Designing a minibinder against a pterin pyrophosphokinase

Let's begin with an arginine. It sits on a strand of our target, offering a positive charge and a long, flexible stem beside a patch of loops rich in proline, histidine and small hydrophobic residues. The protein is 2-amino-4-hydroxy-6-hydroxymethyldihydropteridine pyrophosphokinase, an enzyme of folate synthesis, here from Candidatus Omnitrophota. Every structure and outcome you will meet comes from computation, and none from a binding measurement.

Here is the target: MSIAYLGIGGNIGDRGASCEEAVSRLRSAEEIEVLRYSEFYLTEPVSGPPQEDYLNGVLKIKTGIFPEKLLSILKGIENDMGRRPAGRNHPRIIDIDILLYDSVVMRTDNLTIPHPRMHERYFVLRGLAEIAPDVVHPALGKTITELFKRLCSLSQASTI

And here is our starting binder, a helical protein of 64 residues: SREEFRRLAREIAEIAREAGFDEKDIQQLIYTVEYLLDLGYELSREDLEKIVERYRKRKEKEAQ

Co-folded model of the target and the binder:
């Protein structure tokens, strides 16, 4: 059995219902147990397009499912909850990402663990700091708390 | 670059073998080098040694 951390984000218009539904679907999957979840937050744009905010939260799960199959299950939940035609500019109703999976570092064509951008995402680190402050990012060698403090410091730093 | 990755992968594998790690552990360390290079880090020999030592400490803690 392994511990994994998932990022969950949903559109503002249906944010509470979509996130609750995603958690419900995860709990219904065999070999997945939801252990904890963070408070859910609006994501503020730090850079990039300012157009759409997500309600974001983080889950801690216990699972016997290996990372690639876990990804397949998560993509299935996303697809079942919010199919969108190709070429639309609207975000998905729900996004579910694997952030961490035990202390594993891996890269396949379709999956990178730890998530390659998690250390740059304020509300991901904020949610992780709430439920897993002492977990170590296995590639960066820093705790979630350290990564969160560093990110907050970079946002406030002025160039000299 | 792919050439820089291959060089660093060989180097971290050598450090890890001297530390007594098996091929499964060496693959994890090589993935760690690849991950960090993809993020734009520059890695010195000292950085590779720190990565291996941090990994060793983590493995010892997990074995308890």
């Amino acid at each position: 059995m392994s511990i994994a951390y998932l990022g969950i984000g949903g559109n503002i218009g249906d944010r509470g219902a979509s996130c609750e539904e995603a958690v419900s679907r995860l709990r219904s999957a065999e070999e997945i147990e939801v252990l904890r979840y963070s408070e859910f937050y609006l994501t503020e744009p730090v850079s990039g397009p300012p157009q759409e905010d997500y309600l974001n939260g983080v889950l801690k799960i216990k699972t016997g499912i290996f990372p690639e199959k876990l990804l397949s299950i998560l993509k299935g939940i996303e697809n079942d909850m919010g199919r969108r035609p190709a070429g639309r500019n609207h975000p998905r109703i729900i996004d579910i990402d694997i952030l961490l999976y035990d202390s594993v570092v891996m890269r396949t064509d379709n999956l990178t663990i730890p998530h390659p951008r998690m250390h740059e995402r304020y509300f991901v680190l904020r949610g992780l700091a709430e439920i897993a402050p002492d977990v170590v990012h296995p590639a960066l060698g820093k705790t979630i708390t350290e990564l969160f403090k560093r990110l907050c410091s970079l946002s406030q730093a002025s160039t000299i | 670059s792919r050439e820089e990755f291959r060089r660093l992968a060989r180097e971290i594998a050598e450090i890890a073998r001297e530390a007594g790690f098996d091929e499964k552990d060496i693959q994890q360390l090589i993935y760690t080098v690849e991950y960090l290079l993809d993020l734009g880090y520059e890695l010195s020999r000292e950085d590779l040694e720190k990565i291996v030592e941090r990994y060793r400490k983590r493995k010892e803690k997990e074995a308890q």

Our arginine is the target's R107; every residue I mention with a number above 100 belongs to the target, and the rest to the binder. The binder's second helix lies across the site, with Q28 and Y31 near V105, E34 and D38 facing R107, and Y35 and L39 toward P116. Its third helix approaches S103 and the loop around P138. Each step alters the current lead, meaning the best design so far, and is judged against it.

Step 1. After Q28→N and R54→N, the binder is predicted to bind far more loosely. In the lead, Q28 on the second helix hydrogen-bonds to the target's backbone at V105, while R54 on the third bonds to the backbone of A139 and rests against G141. With both shortened, the model cannot place the binder reliably, so we have no new contacts to inspect. This pair alone cannot tell us which change matters, and we keep neither.

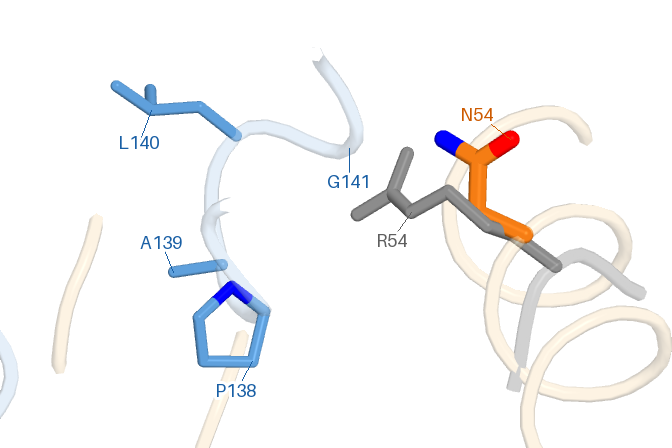
R54→N near the target's P138, A139, L140 and G141, with the old side chain in gray, the new one in orange and target residues in blue. Here and below, any dashes link polar atoms that lie close in one sampled model; only those that persist from model to model count as bonds in the text.

Step 2. As a result of Q28→N alone, much of the predicted affinity is lost. Again no dependable arrangement emerges, so this change is enough to account for the previous result. Asparagine carries the same amide as glutamine on a stem one carbon shorter. A backbone partner has little freedom to move, and my inference is that the shorter amide cannot reach V105. Q28 stays.

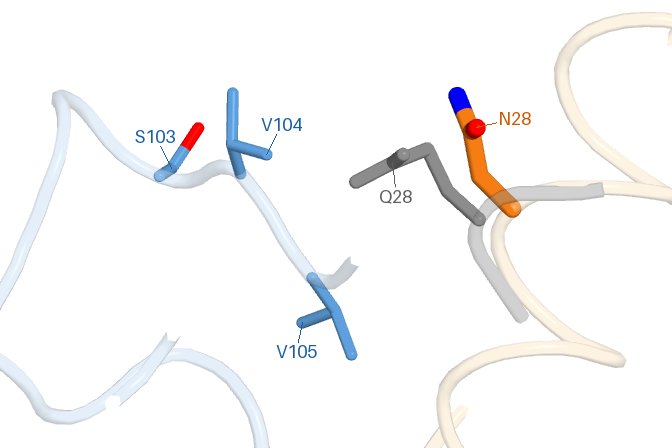
Q28→N beside the target's S103, V104 and V105.

Step 3. With E34→L and L39→Y, computed binding is reduced. Leucine at 34 still lies against the target's R107, but cannot form the salt bridge that glutamate makes. Tyrosine at 39 keeps the contact with H119 and adds P116, while nearby Y35 loses its hydrogen bond to the backbone of P114. The missing charge, or a bulky ring disturbing its neighbor, could each explain the decline. The lead stands.

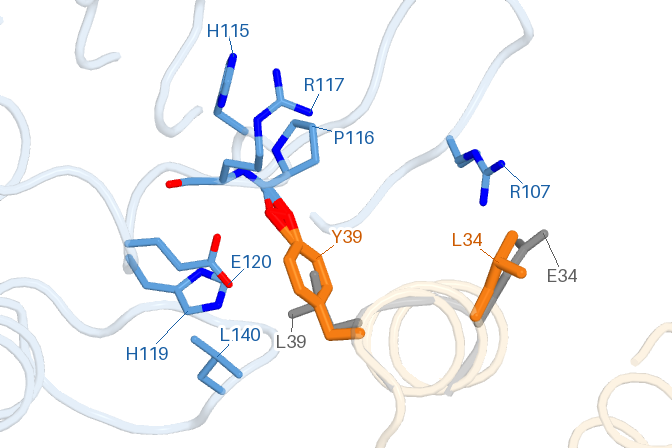
L39→Y and E34→L, with target residues including R107, P116 and H119.

Step 4. Introducing E34→K and L39→F is expected to lower binding sharply. The lead's salt bridge to R107 and its leucine against H119 give way to a complex too uncertain to read. Lysine would put a positive charge where an acid pairs with the arginine, and phenylalanine again asks position 39 to hold a ring. Both are plausible liabilities, and both are discarded.

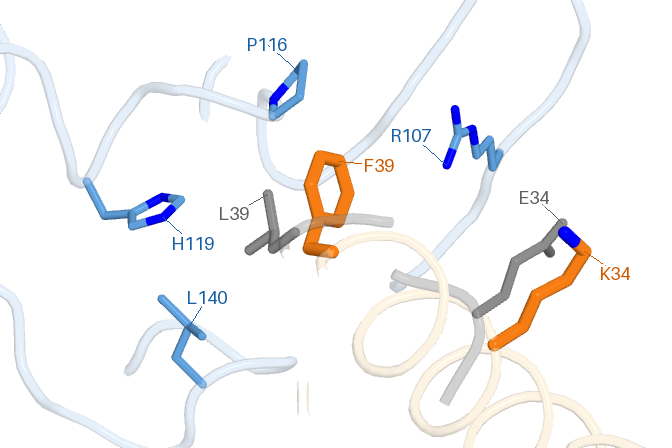
L39→F and E34→K near the target's R107, P116, H119 and L140.

Step 5. Set against the current lead, the R58→I variant ranks about equally for predicted binding. On the third helix, arginine leans on the target's S103 and P138, whereas isoleucine touches V136. We seem to be trading one modest nonpolar contact for another, which suggests that the charge here contributes little. A tie leaves the lead as it is.

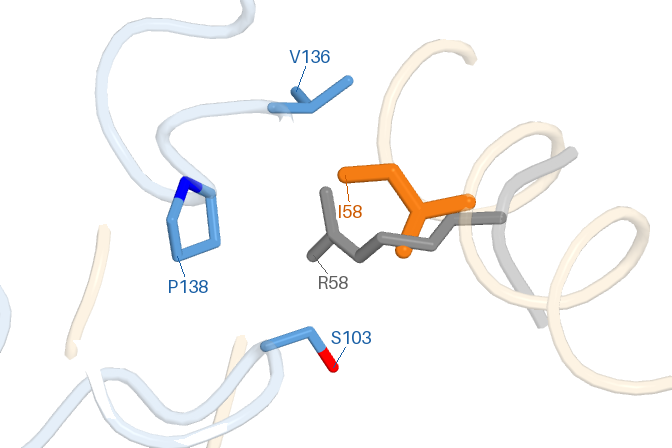
R58→I among the target's S103, V136 and P138.

Step 6. The variant with Y31→H and R54→H is modelled as a far worse binder than the current lead. Y31, on the second helix, lies along the target's V105, M106 and R107, and R54 reaches the backbone of A139. With histidines in their place, the binder finds no convincing position. That leaves us without contacts to explain the loss or assign it to either change, and we move on without them.

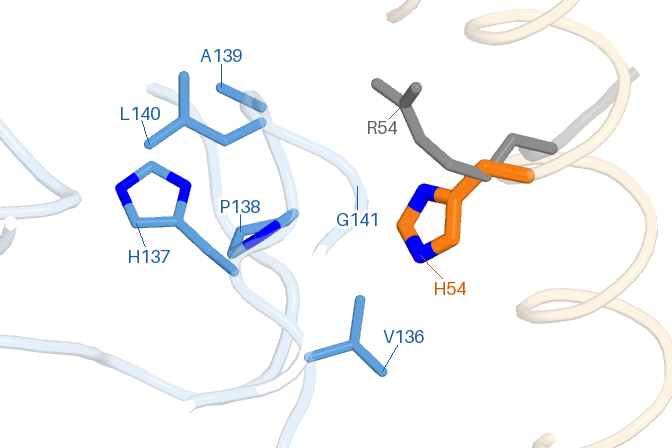
R54→H beside the target's loop from V136 to G141.

Step 7. After L39→I and E62→R, the binder is predicted to bind more loosely. Isoleucine only grazes P116, H119 and L140, where leucine sits against H119; branching closer to the backbone may fill this space less well. Near the end of the third helix, position 62 gives up its hydrogen bond to S103 and merely brushes that residue and D102. The binder's L36 gains contact with A139, apparently too little to compensate. The lead is unchanged.

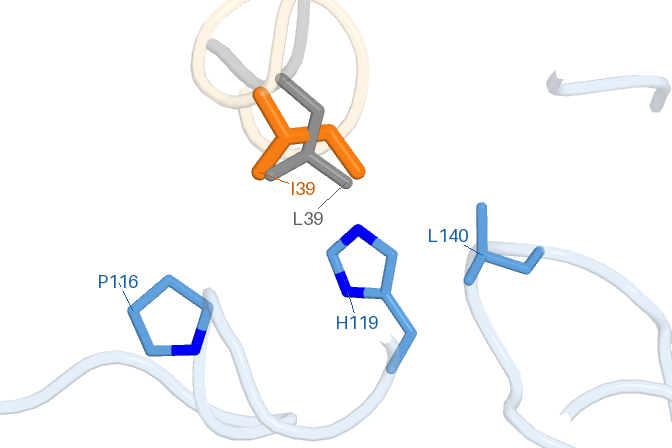
L39→I facing the target's P116, H119 and L140.

Step 8. As a result of R6→E and R58→I, predicted affinity is gained. Position 6, on the first helix, has no lasting contact with the target before or after, and I58 only skims S103 where arginine lies against S103 and P138. So the contacts do not explain the gain. Since R58→I alone is neutral, we might suspect R6→E or the combination, perhaps acting through overall charge or helix stability. Both changes enter the new lead.

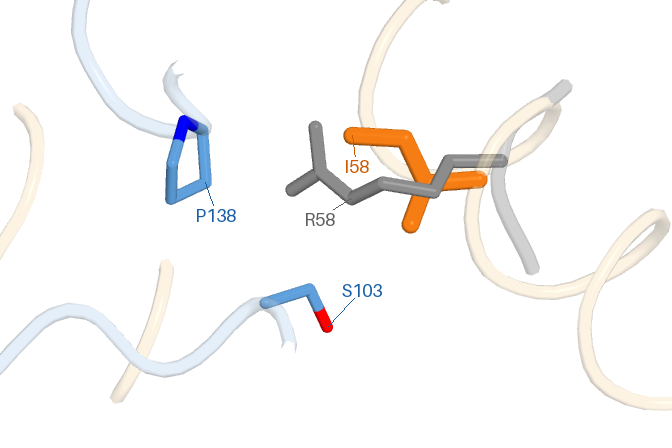
R58→I near the target's S103 and P138.

Step 9. With Y31→N, computed binding improves. Tyrosine spreads across V105, M106 and R107; asparagine touches only V105, but also hydrogen-bonds to its backbone. Notice that Q28, one helical turn away, bonds to the backbone of that same target residue. The likely lesson is that a small, well-placed amide suits this stretch better than a broad ring. We carry N31 forward.

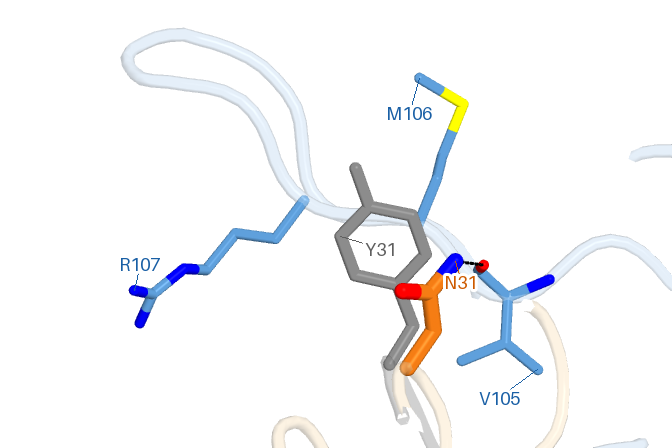
Y31→N alongside the target's V105, M106 and R107.

Step 10. Introducing N31→Y and K61→R is expected to lower binding. Tyrosine regains its spread over V105 to R107 but forfeits the backbone bond, and Y35 loses contact with V105. On the third helix, R61 just reaches V136, where lysine has no steady partner, and R54 picks up a bond to the backbone of A139. The result agrees with the preference we just saw for asparagine, though R61 may contribute. We keep N31 and K61.

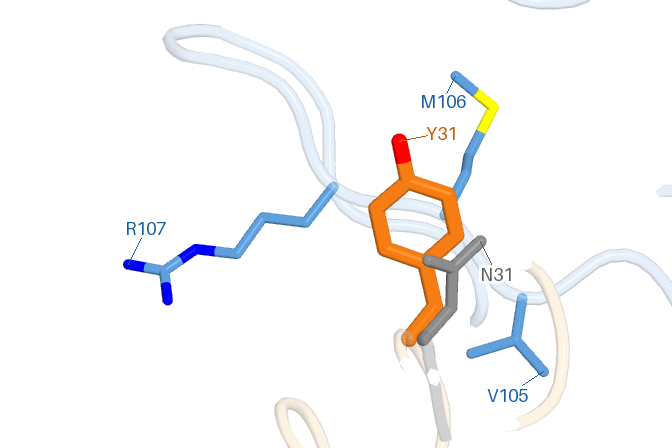
N31→Y against the target's V105, M106 and R107.

Step 11. Compared with the current lead, the variant with D38→G and L39→M ranks far lower for predicted binding. Glycine removes the side chain that forms a salt bridge with R107 and offers no contact in return. Methionine keeps H119 but lets go of P116, as does Y35. Glycine also tends to loosen helices, so I suspect this pair unsettles the packing around P116, although we cannot separate the two effects. Neither is retained.

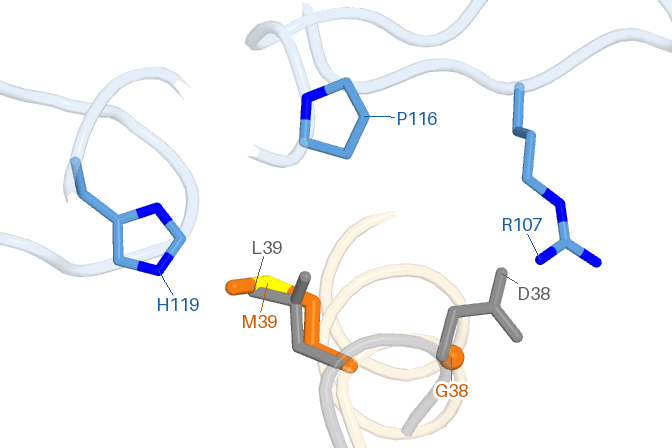
L39→M and D38→G near the target's R107, P116 and H119.

Step 12. The variant with Y35→N and L39→A is modelled as a much worse binder than the current lead. Consider what Y35 does in the lead: it nestles among V105, T112, P114, P116, H137 and A139, and hydrogen-bonds to H137 and the backbone of P114 and H115. L39 covers P116 and H119 next door. Shrinking both presumably empties the center of the interface, and no trustworthy complex is found. The lead stands.

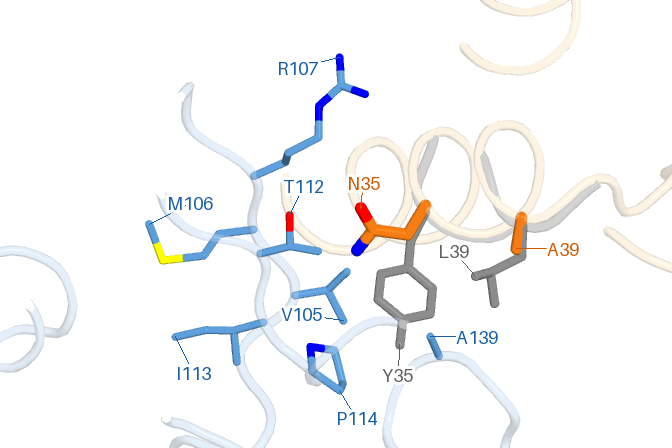
Y35→N and L39→A, with the variant overlaid on the earlier design's pose, near target residues including V105, T112, P114 and A139.

Step 13. After E62→R alone, the binder is predicted to bind more loosely. Glutamate's hydrogen bond to the target's S103 is replaced by an arginine lying against D102 and forming a salt bridge with it. That sounds attractive, but an exposed ion pair competes with water and restrains a flexible side chain, so it may be worth less than the bond it replaces. This change could also account for some of the decline in step 7. E62 stays.

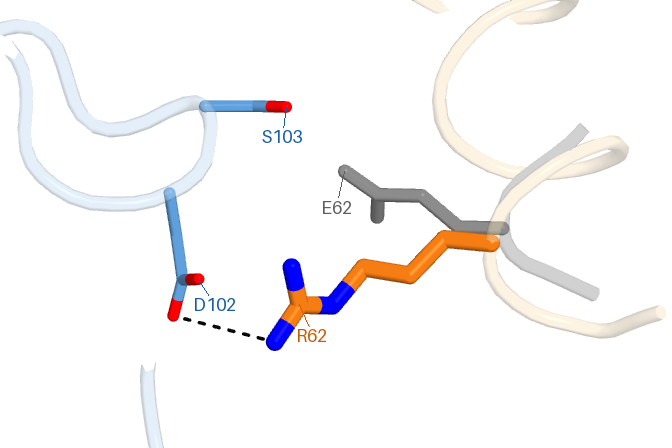
E62→R beside the target's D102 and S103.

Step 14. As a result of Y35→W and D38→E, a large share of predicted affinity is lost. Tryptophan keeps much of the packing and the backbone bond to P114, and it reaches L140, but it loses contact with T112 and the hydrogen bonds to H115 and H137. E38 touches R107 without forming aspartate's salt bridge. I read this as a pocket suited to tyrosine's shape and hydroxyl, with the caveat that position 38 changes too. We keep neither.

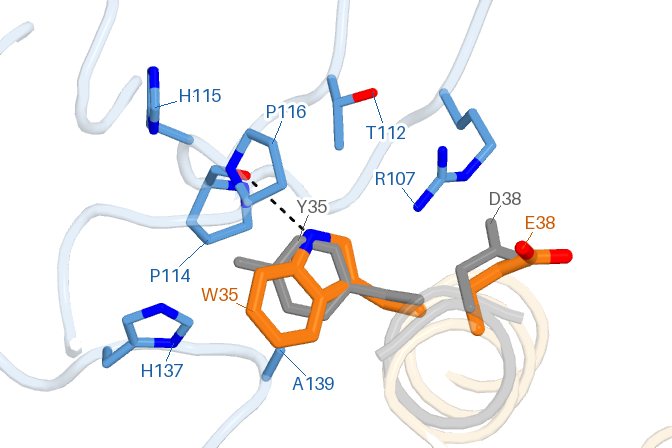
Y35→W and D38→E, with target residues including R107, P114, H115 and H137.

Step 15. With N31→K and L39→G, computed binding falls steeply. The model no longer settles on a placement for the binder. Lysine removes the compact amide that bonds to V105, while glycine removes the side chain covering P116 and H119 and may weaken the helix. Either could be responsible, and both are dropped.

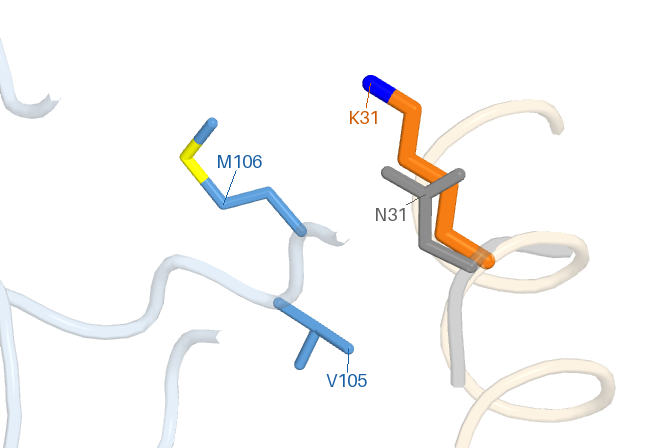
N31→K near the target's V105 and M106.

Step 16. Introducing Y35→T and L39→E is expected to lower binding. Threonine gives up tyrosine's network, keeping contact with A139 and bonding to R107 instead. E39 hydrogen-bonds to H119, but loses P116 and brings its charge close to the target's E120. Around them the contacts shift: N31 meets R107, L36 replaces Y41 against L140, and R54 bonds to the backbone of P138. This rearrangement may cushion the loss without making it up. The lead stands.

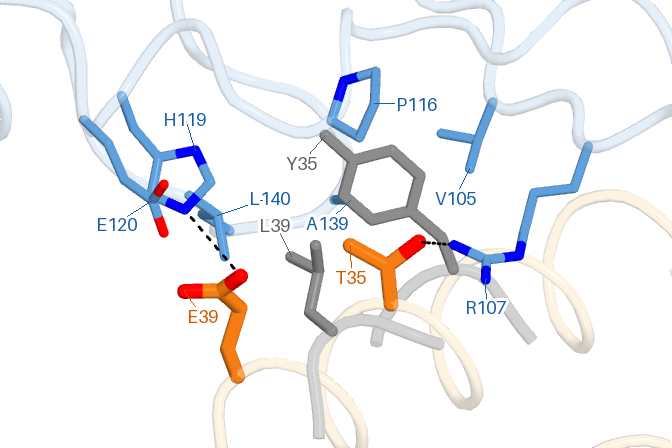
Y35→T and L39→E among target residues including R107, P116, H119, E120 and A139.

Step 17. Set against the current lead, the variant with D38→R and R54→N ranks higher for predicted binding. Position 38 exchanges its salt bridge with R107 for an arginine lying against that arginine, like charges and all. R54 by now only brushes L140 and G141, and N54 only G141. The contacts offer no clear explanation. Arginines can stack their flat ends, and the neighboring E34 may offset the repulsion, but that is conjecture, and we cannot divide the credit. Both changes join the lead.

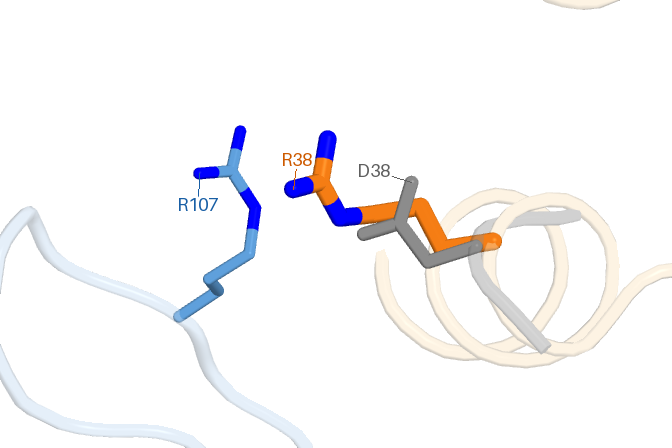
D38→R next to the target's R107.

Step 18. The variant with T32→N and E62→Y is modelled as a far worse binder than the current lead. In the lead, T32 on the second helix fits against A139, and E62 bonds to S103. Asparagine lacks threonine's methyl group, and tyrosine replaces an acid with a bulky ring. With no credible complex to examine, we cannot say which matters more, and we discard both.

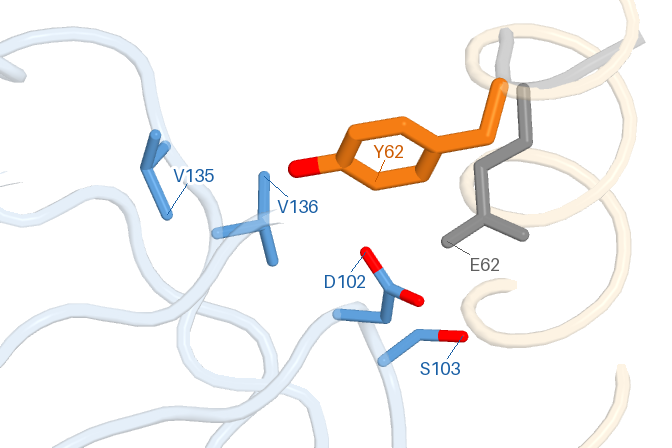
E62→Y, with the variant overlaid on the earlier design's pose, near the target's D102, S103, V135 and V136.

That makes the design from step 17 our best. It carries R6→E, Y31→N, D38→R, R54→N and R58→I, its interface is modelled with confidence, and it is predicted to bind far better than the start.

Here is its sequence: SREEFERLAREIAEIAREAGFDEKDIQQLINTVEYLLRLGYELSREDLEKIVENYRKIKEKEAQ

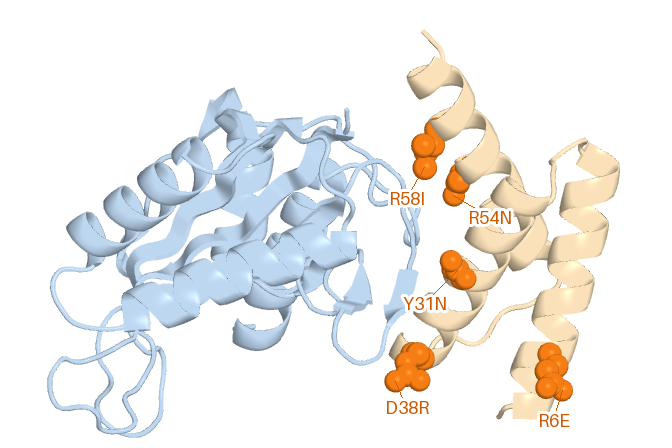
The whole final complex, with the target in pale blue, the binder in pale orange and side chains that differ from the start as orange spheres.

So what does this target want? The predictions favor a helix anchored by tyrosine at 35, packed among the target's P114, P116 and H137 and bonded to the backbone of P114 and H115. Beside it they favor leucine at 39, covering P116 and H119. Every variant replacing either fares worse, though always with a second change present. The clearest individual preferences are for amides facing the V105 backbone: glutamine at 28 and asparagine at 31.

At R107, the favored design keeps E34 for the salt bridge, while position 38 accepts arginine, at least alongside N54. Around the edge, T32 and L36 meet A139, Y41 meets L140, I58 rests on V136 and P138, and K59 and E62 hydrogen-bond to S103.

The predictions argue against shortening Q28 or putting arginine at 62 and, less directly, against resizing Y35, replacing L39, removing the acid at 34 or placing glycine in the contact helix. Above all, they favor well-placed backbone hydrogen bonds around a snug tyrosine over simply adding bulk or salt bridges.